# Side-chain swaps in a minibinder for a glyoxalase-like protein

The target is a glyoxalase-like domain-containing protein from Alphaproteobacteria.

Target sequence: MTHKARISVVCIDCQTEDLSEATAFWSAALGKDAKIDERGKYTQFDGHRGHPKVLLQAVDHAPRVHLDIETDDREAECARLTALGAREVERLRGWIVMEAPTGHRFCLVGPQGDDWPGDAARFEGETGR

Starting binder: MLERENVNKYVEIYYEKFKNDFLDYIDNNEKGSEELLEMILDELDLDPDEEEKEELLEEFKILFREGGSPFMIKVFIREIVEFAIDQQEQ

Backbone model:
Amino acid sequence: MTHKARISVVCIDCQTEDLSEATAFWSAALGKDAKIDERGKYTQFDGHRGHPKVLLQAVDHAPRVHLDIETDDREAECARLTALGAREVERLRGWIVMEAPTGHRFCLVGPQGDDWPGDAARFEGETGR
Amino acid sequence: MLERENVNKYVEIYYEKFKNDFLDYIDNNEKGSEELLEMILDELDLDPDEEEKEELLEEFKILFREGGSPFMIKVFIREIVEFAIDQQEQ
Repeated sequence: MTHKARISVVCIDCQTEDLSEATAFWSAALGKDAKIDERGKYTQFDGHRGHPKVLLQAVDHAPRVHLDIETDDREAECARLTALGAREVERLRGWIVMEAPTGHRFCLVGPQGDDWPGDAARFEGETGR
Repeated sequence: MLERENVNKYVEIYYEKFKNDFLDYIDNNEKGSEELLEMILDELDLDPDEEEKEELLEEFKILFREGGSPFMIKVFIREIVEFAIDQQEQ
């Protein structure tokens, strides 16, 4: 049996109380316009053909990156990534929080848009062989 | 009433309807989070059992503890919309 997965969002945690400078830099770096949200917490750059969405988040901790990964079989993908050295951090009804052996957090979520599966990669699930 | 082929449309509708409520309740109040969840459940005429409601409430609290990103808010709304559709089909 097989399943699909793709990176849907790259979230860039910016250690700041004010996203203005981060938004200006990433807007120029990505060649995209975006607005800081009403609360100053997020800036969202839309994805496009083969490119995930990039999200800036204002945080009080050290800078880091986390990912949101769409998959049509969260159980199979969680099992696959666990066999590769990731660990399950928290299992919720609608998504699974994981940590890679590199120390980076990511979430496994179901498909979120009309463009699914798009560029999603195909994997052999634990079920079947 | 809700149709599965329109899930993406419903997610956008309910995100826009509740996004300011999400923003207002995230920062400071666990009780406010419970009230917002109940508003969403009522809007969708969703009647989860006790275990299901506890699971949704736990997700809601964790969602906003982890920052409540626009993407993840829509992930949560999609789950609730699909749950409501599943309940209709029973």

All structures and effects on binding are computed, and none has been tested by experiment.

## 1. V75K, F76W and F83D

In the binder's fourth helix, Val75 rests against the target's Val109 and Gln112, Phe76 against its Trp95, and Phe83 against its Arg93. The three swaps render the binder far less sticky in the prediction.

No reliable bound structure emerges. Two new charges and a larger ring probably fit this hydrophobic face poorly, though their effects cannot be separated. The starting binder remains the working design.

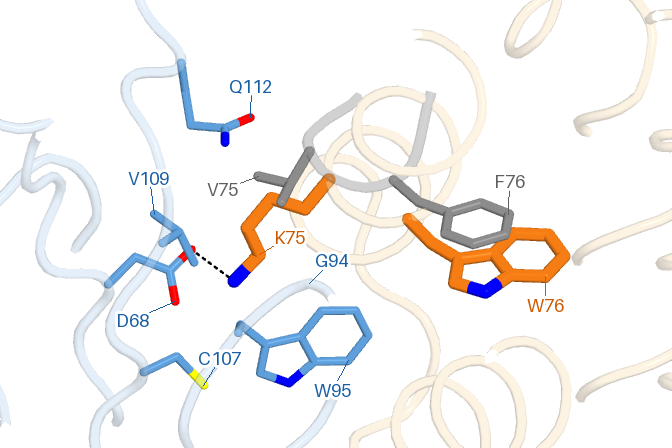
V75K and F76W near the target's Trp95, Val109 and Gln112, with old side chains gray, new ones orange and target residues blue. Each close-up shows one of several predicted models, with close polar atoms joined by dashes; the text goes by what most predictions agree on, which may be fewer bonds.

## 2. N8L, R65N and R78A

The binder's Asn8 hydrogen-bonds to the target's Asp114, Arg65 forms a salt bridge with its Glu90, and Arg78 hydrogen-bonds to its Gln112. This variant is predicted to be very unfavorable for binding.

The model finds no convincing placement for it. Giving up polar links on three helices at once may be too much.

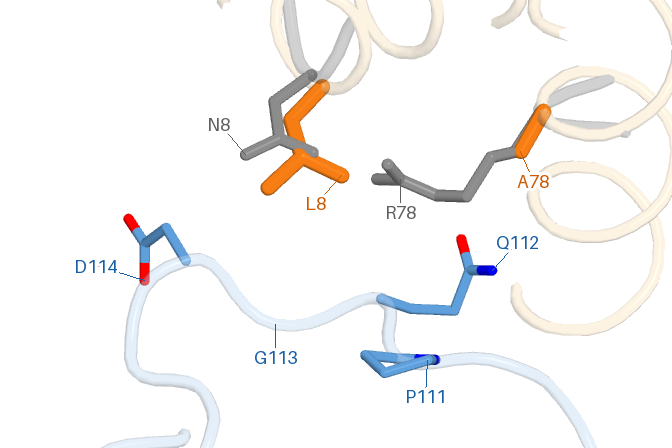
N8L and R78A beside the target's Gln112 and Asp114.

## 3. L56P

Leu56, in the binder's third helix, only grazes the target's Arg93. The computed call on L56P: far worse.

Proline grazes it too, but the binder's Glu55 trades its salt bridge with that arginine for a backbone hydrogen bond, and Ser69 loses the target's Tyr42. Proline cannot donate a helical hydrogen bond, so it likely distorts the helix that positions other contacts.

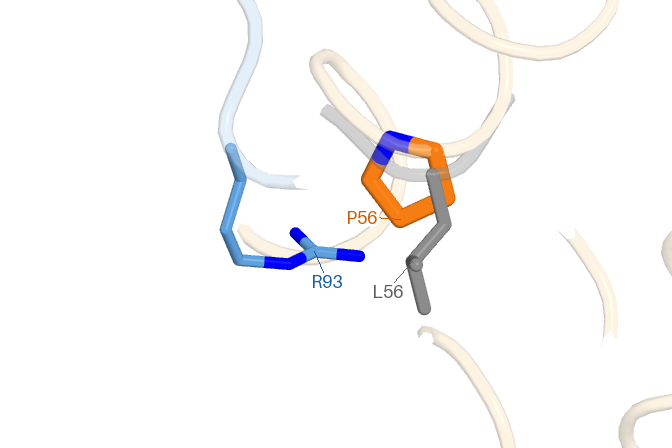
L56P next to the target's Arg93.

## 4. I26E

Ile26, in the binder's first helix, has no lasting contact with the target. With I26E applied, predicted binding should stay about the same.

Glutamate makes no steady contact either. The neighboring Asp27 loses its salt bridge to the target's Arg39, which hints that this pairing is dispensable. The working design keeps Ile26.

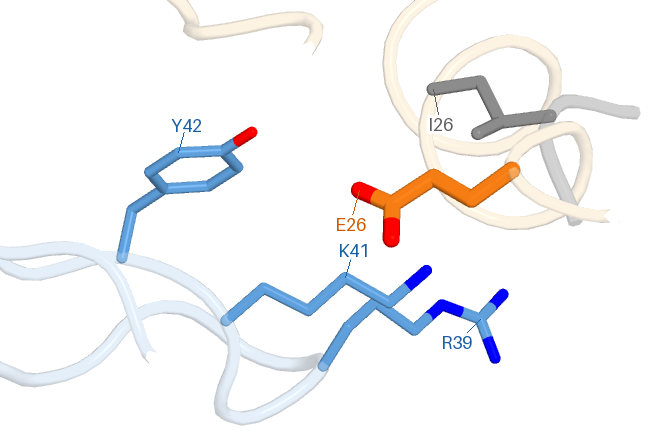
I26E with the target's Arg39, Lys41 and Tyr42.

## 5. D27V

This swap replaces the binder's Asp27, the salt-bridge partner of the target's Arg39. For D27V against the target, the model sees no real effect.

Valine just brushes the target's Arg39 and Lys41, while the binder's Asn20, Leu23 and Pro70 pick up its Glu38, Tyr42 and Gln44, respectively. These may compensate, or the bridge may be worth little. Asp27 stays.

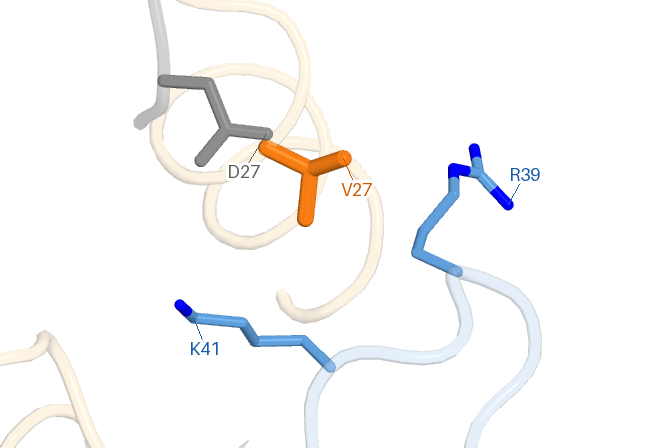
D27V near the target's Arg39 and Lys41, with the old binder laid onto the new pose.

## 6. F71S, M72Y and E79Y

The binder's Phe71 nestles among the target's Ser8, Val9, Asp68, Val109 and Gln112. Met72 lies against the target's Trp95 and Val109, and Glu79 pairs with its Arg93. The predicted verdict: a large loss.

The variant has no dependable bound pose. Shrinking Phe71 to serine is a natural suspect, but a bulkier residue at 72 and a lost charge at 79 could also contribute.

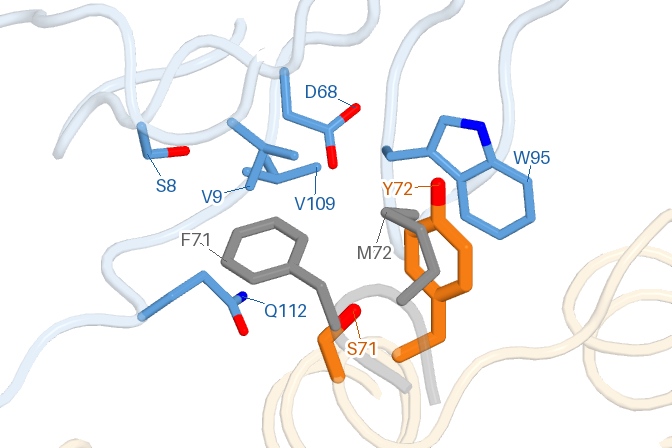
F71S and M72Y among the target's Ser8, Val9, Asp68, Trp95 and Val109.

## 7. N20R, D27V and S69I

The binder's Asn20 lightly touches the target's Glu38, and Asp27 pairs with its Arg39. Ser69, in the loop before the fourth helix, lies against the target's Tyr42 and hydrogen-bonds to it through the backbone. These swaps make the modeled binder much less sticky.

No trustworthy complex forms. Since D27V alone is tolerated, suspicion falls on the other swaps or the combination. A branched isoleucine may crowd the loop.

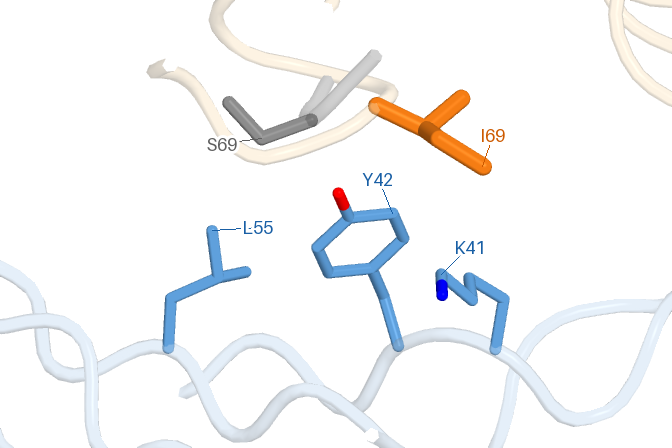
S69I near the target's Lys41, Tyr42 and Leu55, with the variant laid onto the earlier design's pose.

## 8. E59D, G68N and F83W

The binder's Glu59 lies along the target's Leu92, Arg93 and Trp95, hydrogen-bonding to the backbone of Arg93 and Gly94. The binder's Gly68 skims the target's Tyr42, and Phe83 leans on its Arg93. The combination is predicted to be strongly unfavorable.

The shorter Asp59 keeps only the Leu92 contact and the Arg93 hydrogen bond, while Trp83 still meets Arg93. Asn68 grazes the target's Gln57, and the binder's Gly67 loses its hydrogen bond to Tyr42. The loop may need glycine's flexibility, though no swap is isolated here.

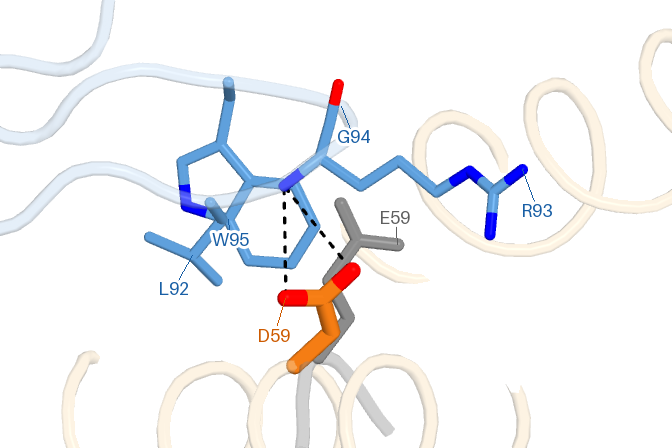
E59D beside the target's Leu92, Arg93, Gly94 and Trp95.

## 9. S69L, M72V and E79K

The binder's Ser69 holds the target's Tyr42, Met72 covers its Trp95 and Val109, and Glu79 pairs with its Arg93. The model's call: much worse.

No credible pose remains to inspect. Lysine would put a positive charge beside that arginine, valine has less reach than methionine, and leucine adds bulk to the loop. Any of these could matter.

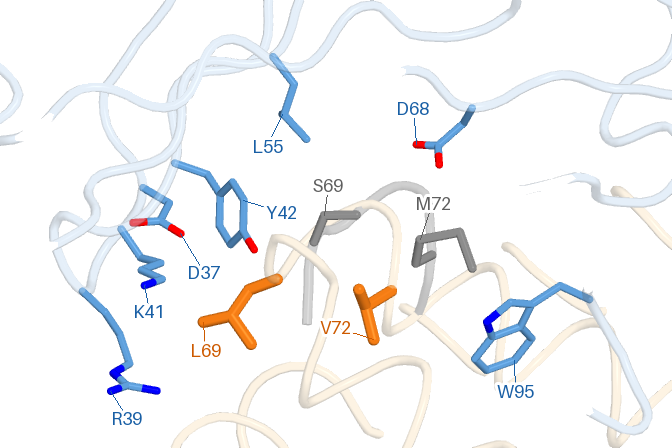
M72V and S69L near the target's Tyr42, Leu55 and Trp95, with the variant laid onto the earlier design's pose.

## 10. N20D, L23E and I62Y

The binder's Asn20 is just within reach of the target's Glu38, and Leu23 rests on its Arg39. Ile62, in the third helix, meets the target's Glu90 and Leu92. With these swaps applied, predicted binding should strengthen.

Tyr62 spreads across the target's Leu92, Trp95 and Val97, and the binder's Val75 also reaches Trp95. Glu23 stays against Arg39 and adds a backbone hydrogen bond to it. The binder's Glu58 no longer sits near the target's Glu90, although Asp20 and Glu23 now face like charges at its Glu38 and Asp37.

An aromatic ring on a hydrophobic patch is a plausible source of the gain, but the credit cannot be divided. All three swaps enter the working design.

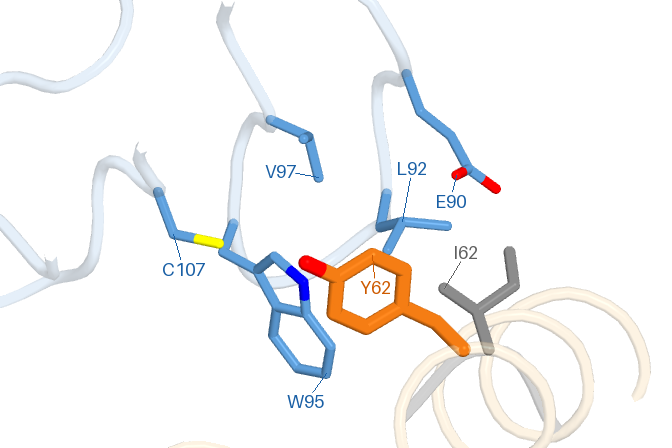
I62Y against the target's Glu90, Leu92, Trp95 and Val97.

## 11. F60L

Phe60, in the binder's third helix, makes no persistent contact with the target. For F60L, the computed effect on binding is favorable.

Leucine makes none either, so contacts do not explain the gain. The smaller side chain may help the binder's helices settle together. Leu60 joins the working design.

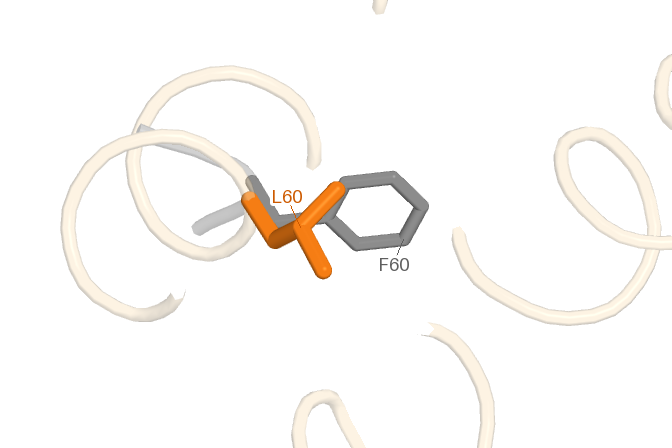
F60L, with no target residue close enough to be drawn.

## 12. E23Y, K74E and E79I

The binder's Glu23 rests on the target's Arg39, Lys74 brushes its Gln112, and Glu79 forms a salt bridge with its Arg93. The modeled verdict: a heavy loss.

Tyr23 and Glu74 keep similar contacts, but Ile79 leaves the arginine for the target's Gly94 and Trp95. The binder's Leu56 also loses its contact with Arg93, and Glu66 replaces Gly67 in bonding to the target's Tyr42. A weaker hold on Arg93 may be responsible, as every variant replacing Glu79 fares badly, though always with other swaps.

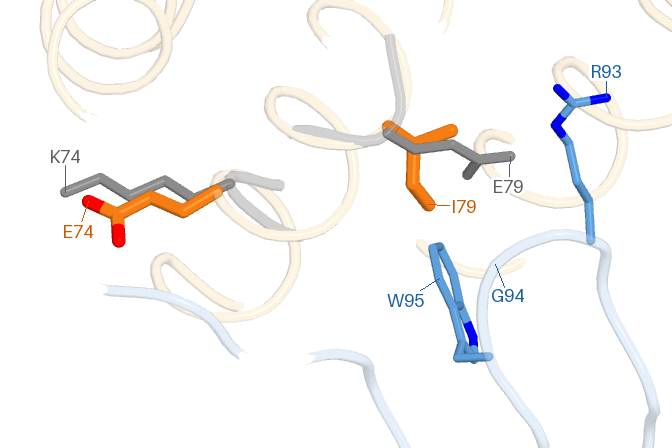
E79I and K74E with the target's Arg93, Gly94 and Trp95.

## 13. S69L, V75Y and R78Q

The binder's Ser69 sits on the target's Tyr42, Val75 fits against its Trp95, Val109 and Gln112, and Arg78 lies along Gln112. These swaps leave the binder far less sticky in the model.

New contacts are plentiful. Leu69 reaches the target's Cys11, Leu55, Gln57 and His66, Tyr75 hydrogen-bonds to its Ser8 and Glu70, and Gln78 bonds to its Pro111 backbone and Gln112. However, the binder's loop loses its hydrogen bonds to Tyr42, and Phe71 leaves the target's Ser8 and Asp68. The larger side chains seem to displace more valuable contacts than they add.

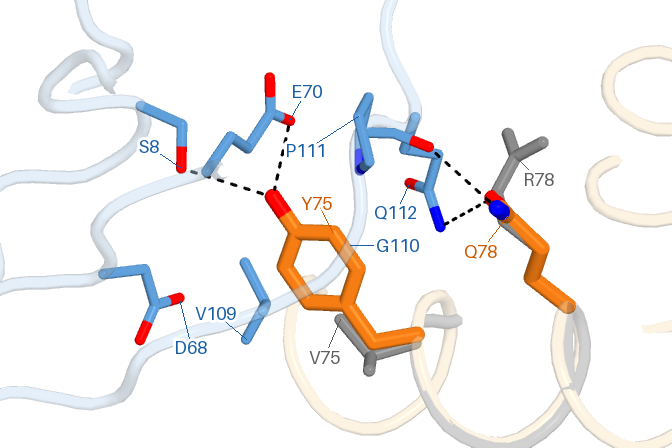
V75Y and R78Q near the target's Ser8, Glu70, Pro111 and Gln112.

## 14. D27E

In the working design, Asp27 forms salt bridges with the target's Arg39 and Lys41. D27E is predicted to be neutral for binding.

The longer glutamate touches Arg39 but forms neither bridge. As with valine here, little seems to depend on those pairings, perhaps because water competes for exposed charges. Asp27 is retained.

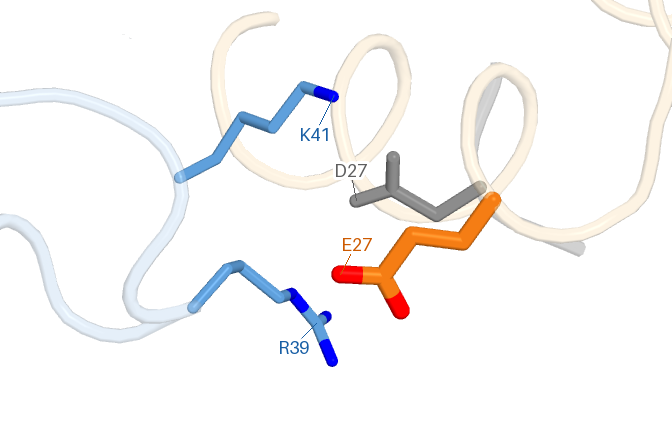
D27E beside the target's Arg39 and Lys41.

## 15. E3K, D27E and E59D

The binder's Glu3 has no steady target contact, Asp27 pairs with the target's Arg39 and Lys41, and Glu59 grips its loop from Leu92 to Trp95. The computed call: no clear difference.

Neither Lys3 nor Glu27 holds the target. Asp59 gives up Leu92 but keeps Arg93, Trp95 and both backbone hydrogen bonds. Either acid can evidently serve here, so the loss in variant 8 may reflect its other swaps or its earlier background. The working design is unchanged.

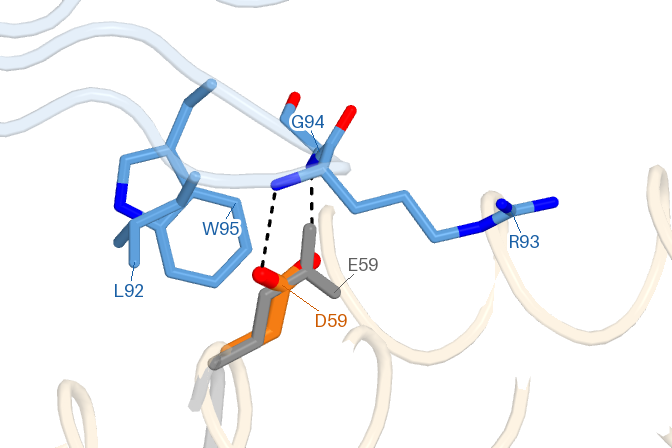
E59D along the target's Leu92, Arg93, Gly94 and Trp95.

## 16. N8Y, Y62F and V75G

The binder's Asn8 bonds to the target's Asp114, Tyr62 covers its Leu92, Trp95 and Val97, and Val75 meets its Trp95, Val109 and Gln112. With these swaps, modeled binding should weaken sharply.

Phe62 keeps the same partners, and Tyr8 bonds to the backbone of the target's Gly113. Gly75 only skims Gln112, the binder's Leu63 loses Trp95, and Phe71 slides from the target's Ser8 and Asp68 toward its Lys53 and Leu55. Glycine is the likeliest cause, since it removes packing and tends to loosen helices, but it is not tested alone.

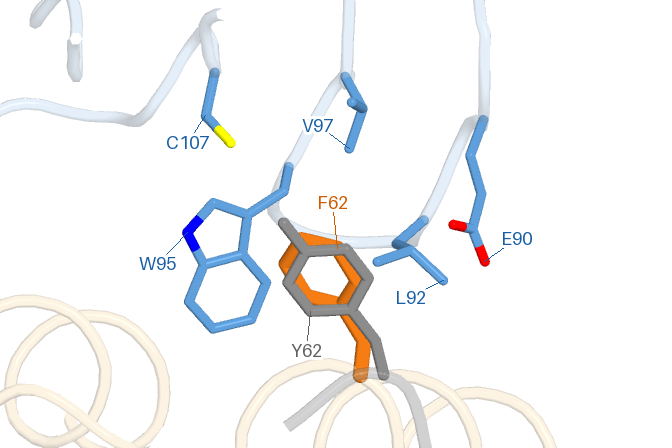
Y62F against the target's Leu92, Trp95 and Val97.

## 17. N8Q

Asn8, in the binder's first helix, touches and hydrogen-bonds to the target's Asp114. For N8Q against the target, the prediction is essentially no effect.

Glutamine keeps the contact without the hydrogen bond, suggesting that the bond contributes little. Asn8 stays.

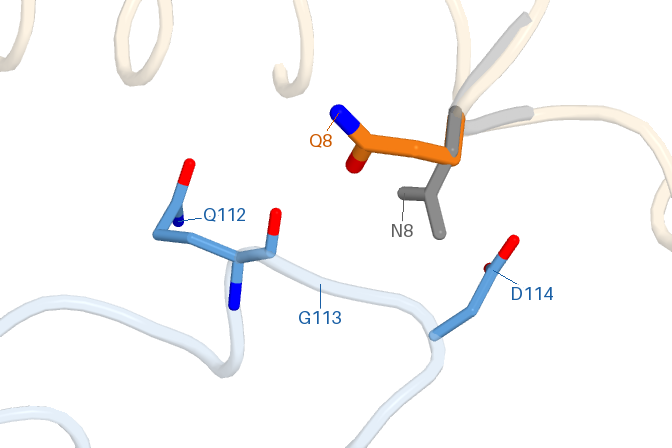
N8Q near the target's Gln112, Gly113 and Asp114.

## 18. R78I

Arg78, in the binder's fourth helix, lies along the target's Gln112. The predicted verdict on R78I: a loss.

Isoleucine still touches Gln112, but the binder's Phe71 leaves the target's Ser8, Asp68 and Val109 for its Lys53 and Leu55. The long arginine may help keep the helix aligned so that Phe71 stays seated.

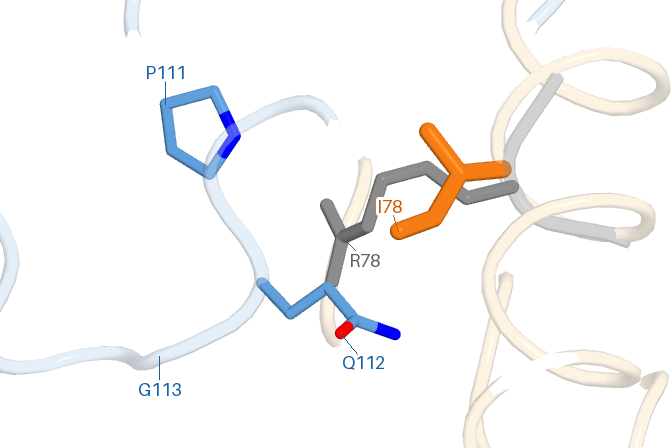
R78I beside the target's Pro111, Gln112 and Gly113.

## 19. E59V, R65E and E66R

The binder's Glu59 hydrogen-bonds to the target's backbone at Arg93 and Gly94, Arg65 pairs with its Glu90, and Glu66 grazes its Tyr42 and Gln57. These swaps render the binder much less sticky in the prediction.

Val59 still touches the target's Arg93 and Trp95 but cannot make those hydrogen bonds. Glu65 loses the salt bridge, Arg66 only brushes Gln57, and the binder's Met72 comes off the target's Val109. Removing two polar anchors together probably explains much of the decline.

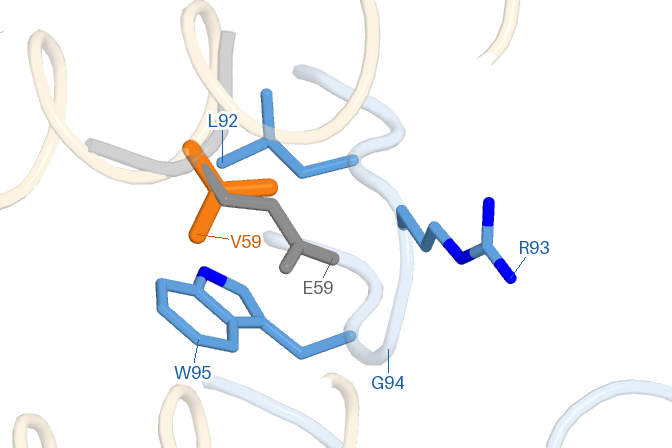
E59V near the target's Leu92, Arg93, Gly94 and Trp95.

## What this target wants from a binder

The best design is variant 11, which carries N20D, L23E, F60L and I62Y. It is predicted to bind far better than the starting binder, and its interface is modeled with confidence.

Final binder: MLERENVNKYVEIYYEKFKDDFEDYIDNNEKGSEELLEMILDELDLDPDEEEKEELLEELKYLFREGGSPFMIKVFIREIVEFAIDQQEQ

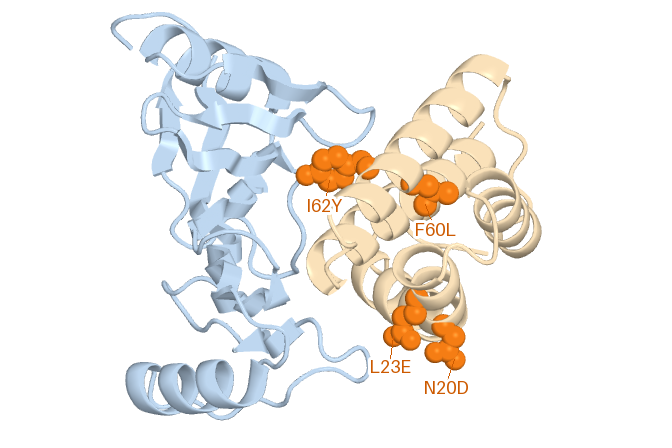
The whole final complex, with the target pale blue, the binder pale orange and side chains that differ from the start as orange spheres.

The predictions favor a closely fitted hydrophobic center. An aromatic ring at binder position 62 covers the target's Leu92, Trp95 and Val97, while the binder's Leu63, Met72, Val75 and Phe76 also gather around Trp95. Phe71 belongs against the target's Ser8, Val9, Asp68 and Val109, and several weaker variants shift it away. Behind the interface, leucine is preferred to phenylalanine at binder position 60.

Around that center, the models favor an acid at binder position 59 to bond to the target's backbone at Arg93 and Gly94. They also favor keeping Glu79 opposite the target's Arg93, Arg65 opposite its Glu90, Arg78 along its Gln112, and a small Gly67–Gly68–Ser69 loop at its Tyr42. Much of this rests on combined swaps, so individual contributions are uncertain. The salt bridges of the binder's Asp27 and the hydrogen bond of its Asn8 appear optional.

The predictions argue against proline at binder position 56, isoleucine at 78 and, less directly, bulk at 69, removal of the acid at 79, and glycine, charge or a large ring at 75. Extra contacts appear to be a poor trade when they unseat Phe71 or the binder's loop.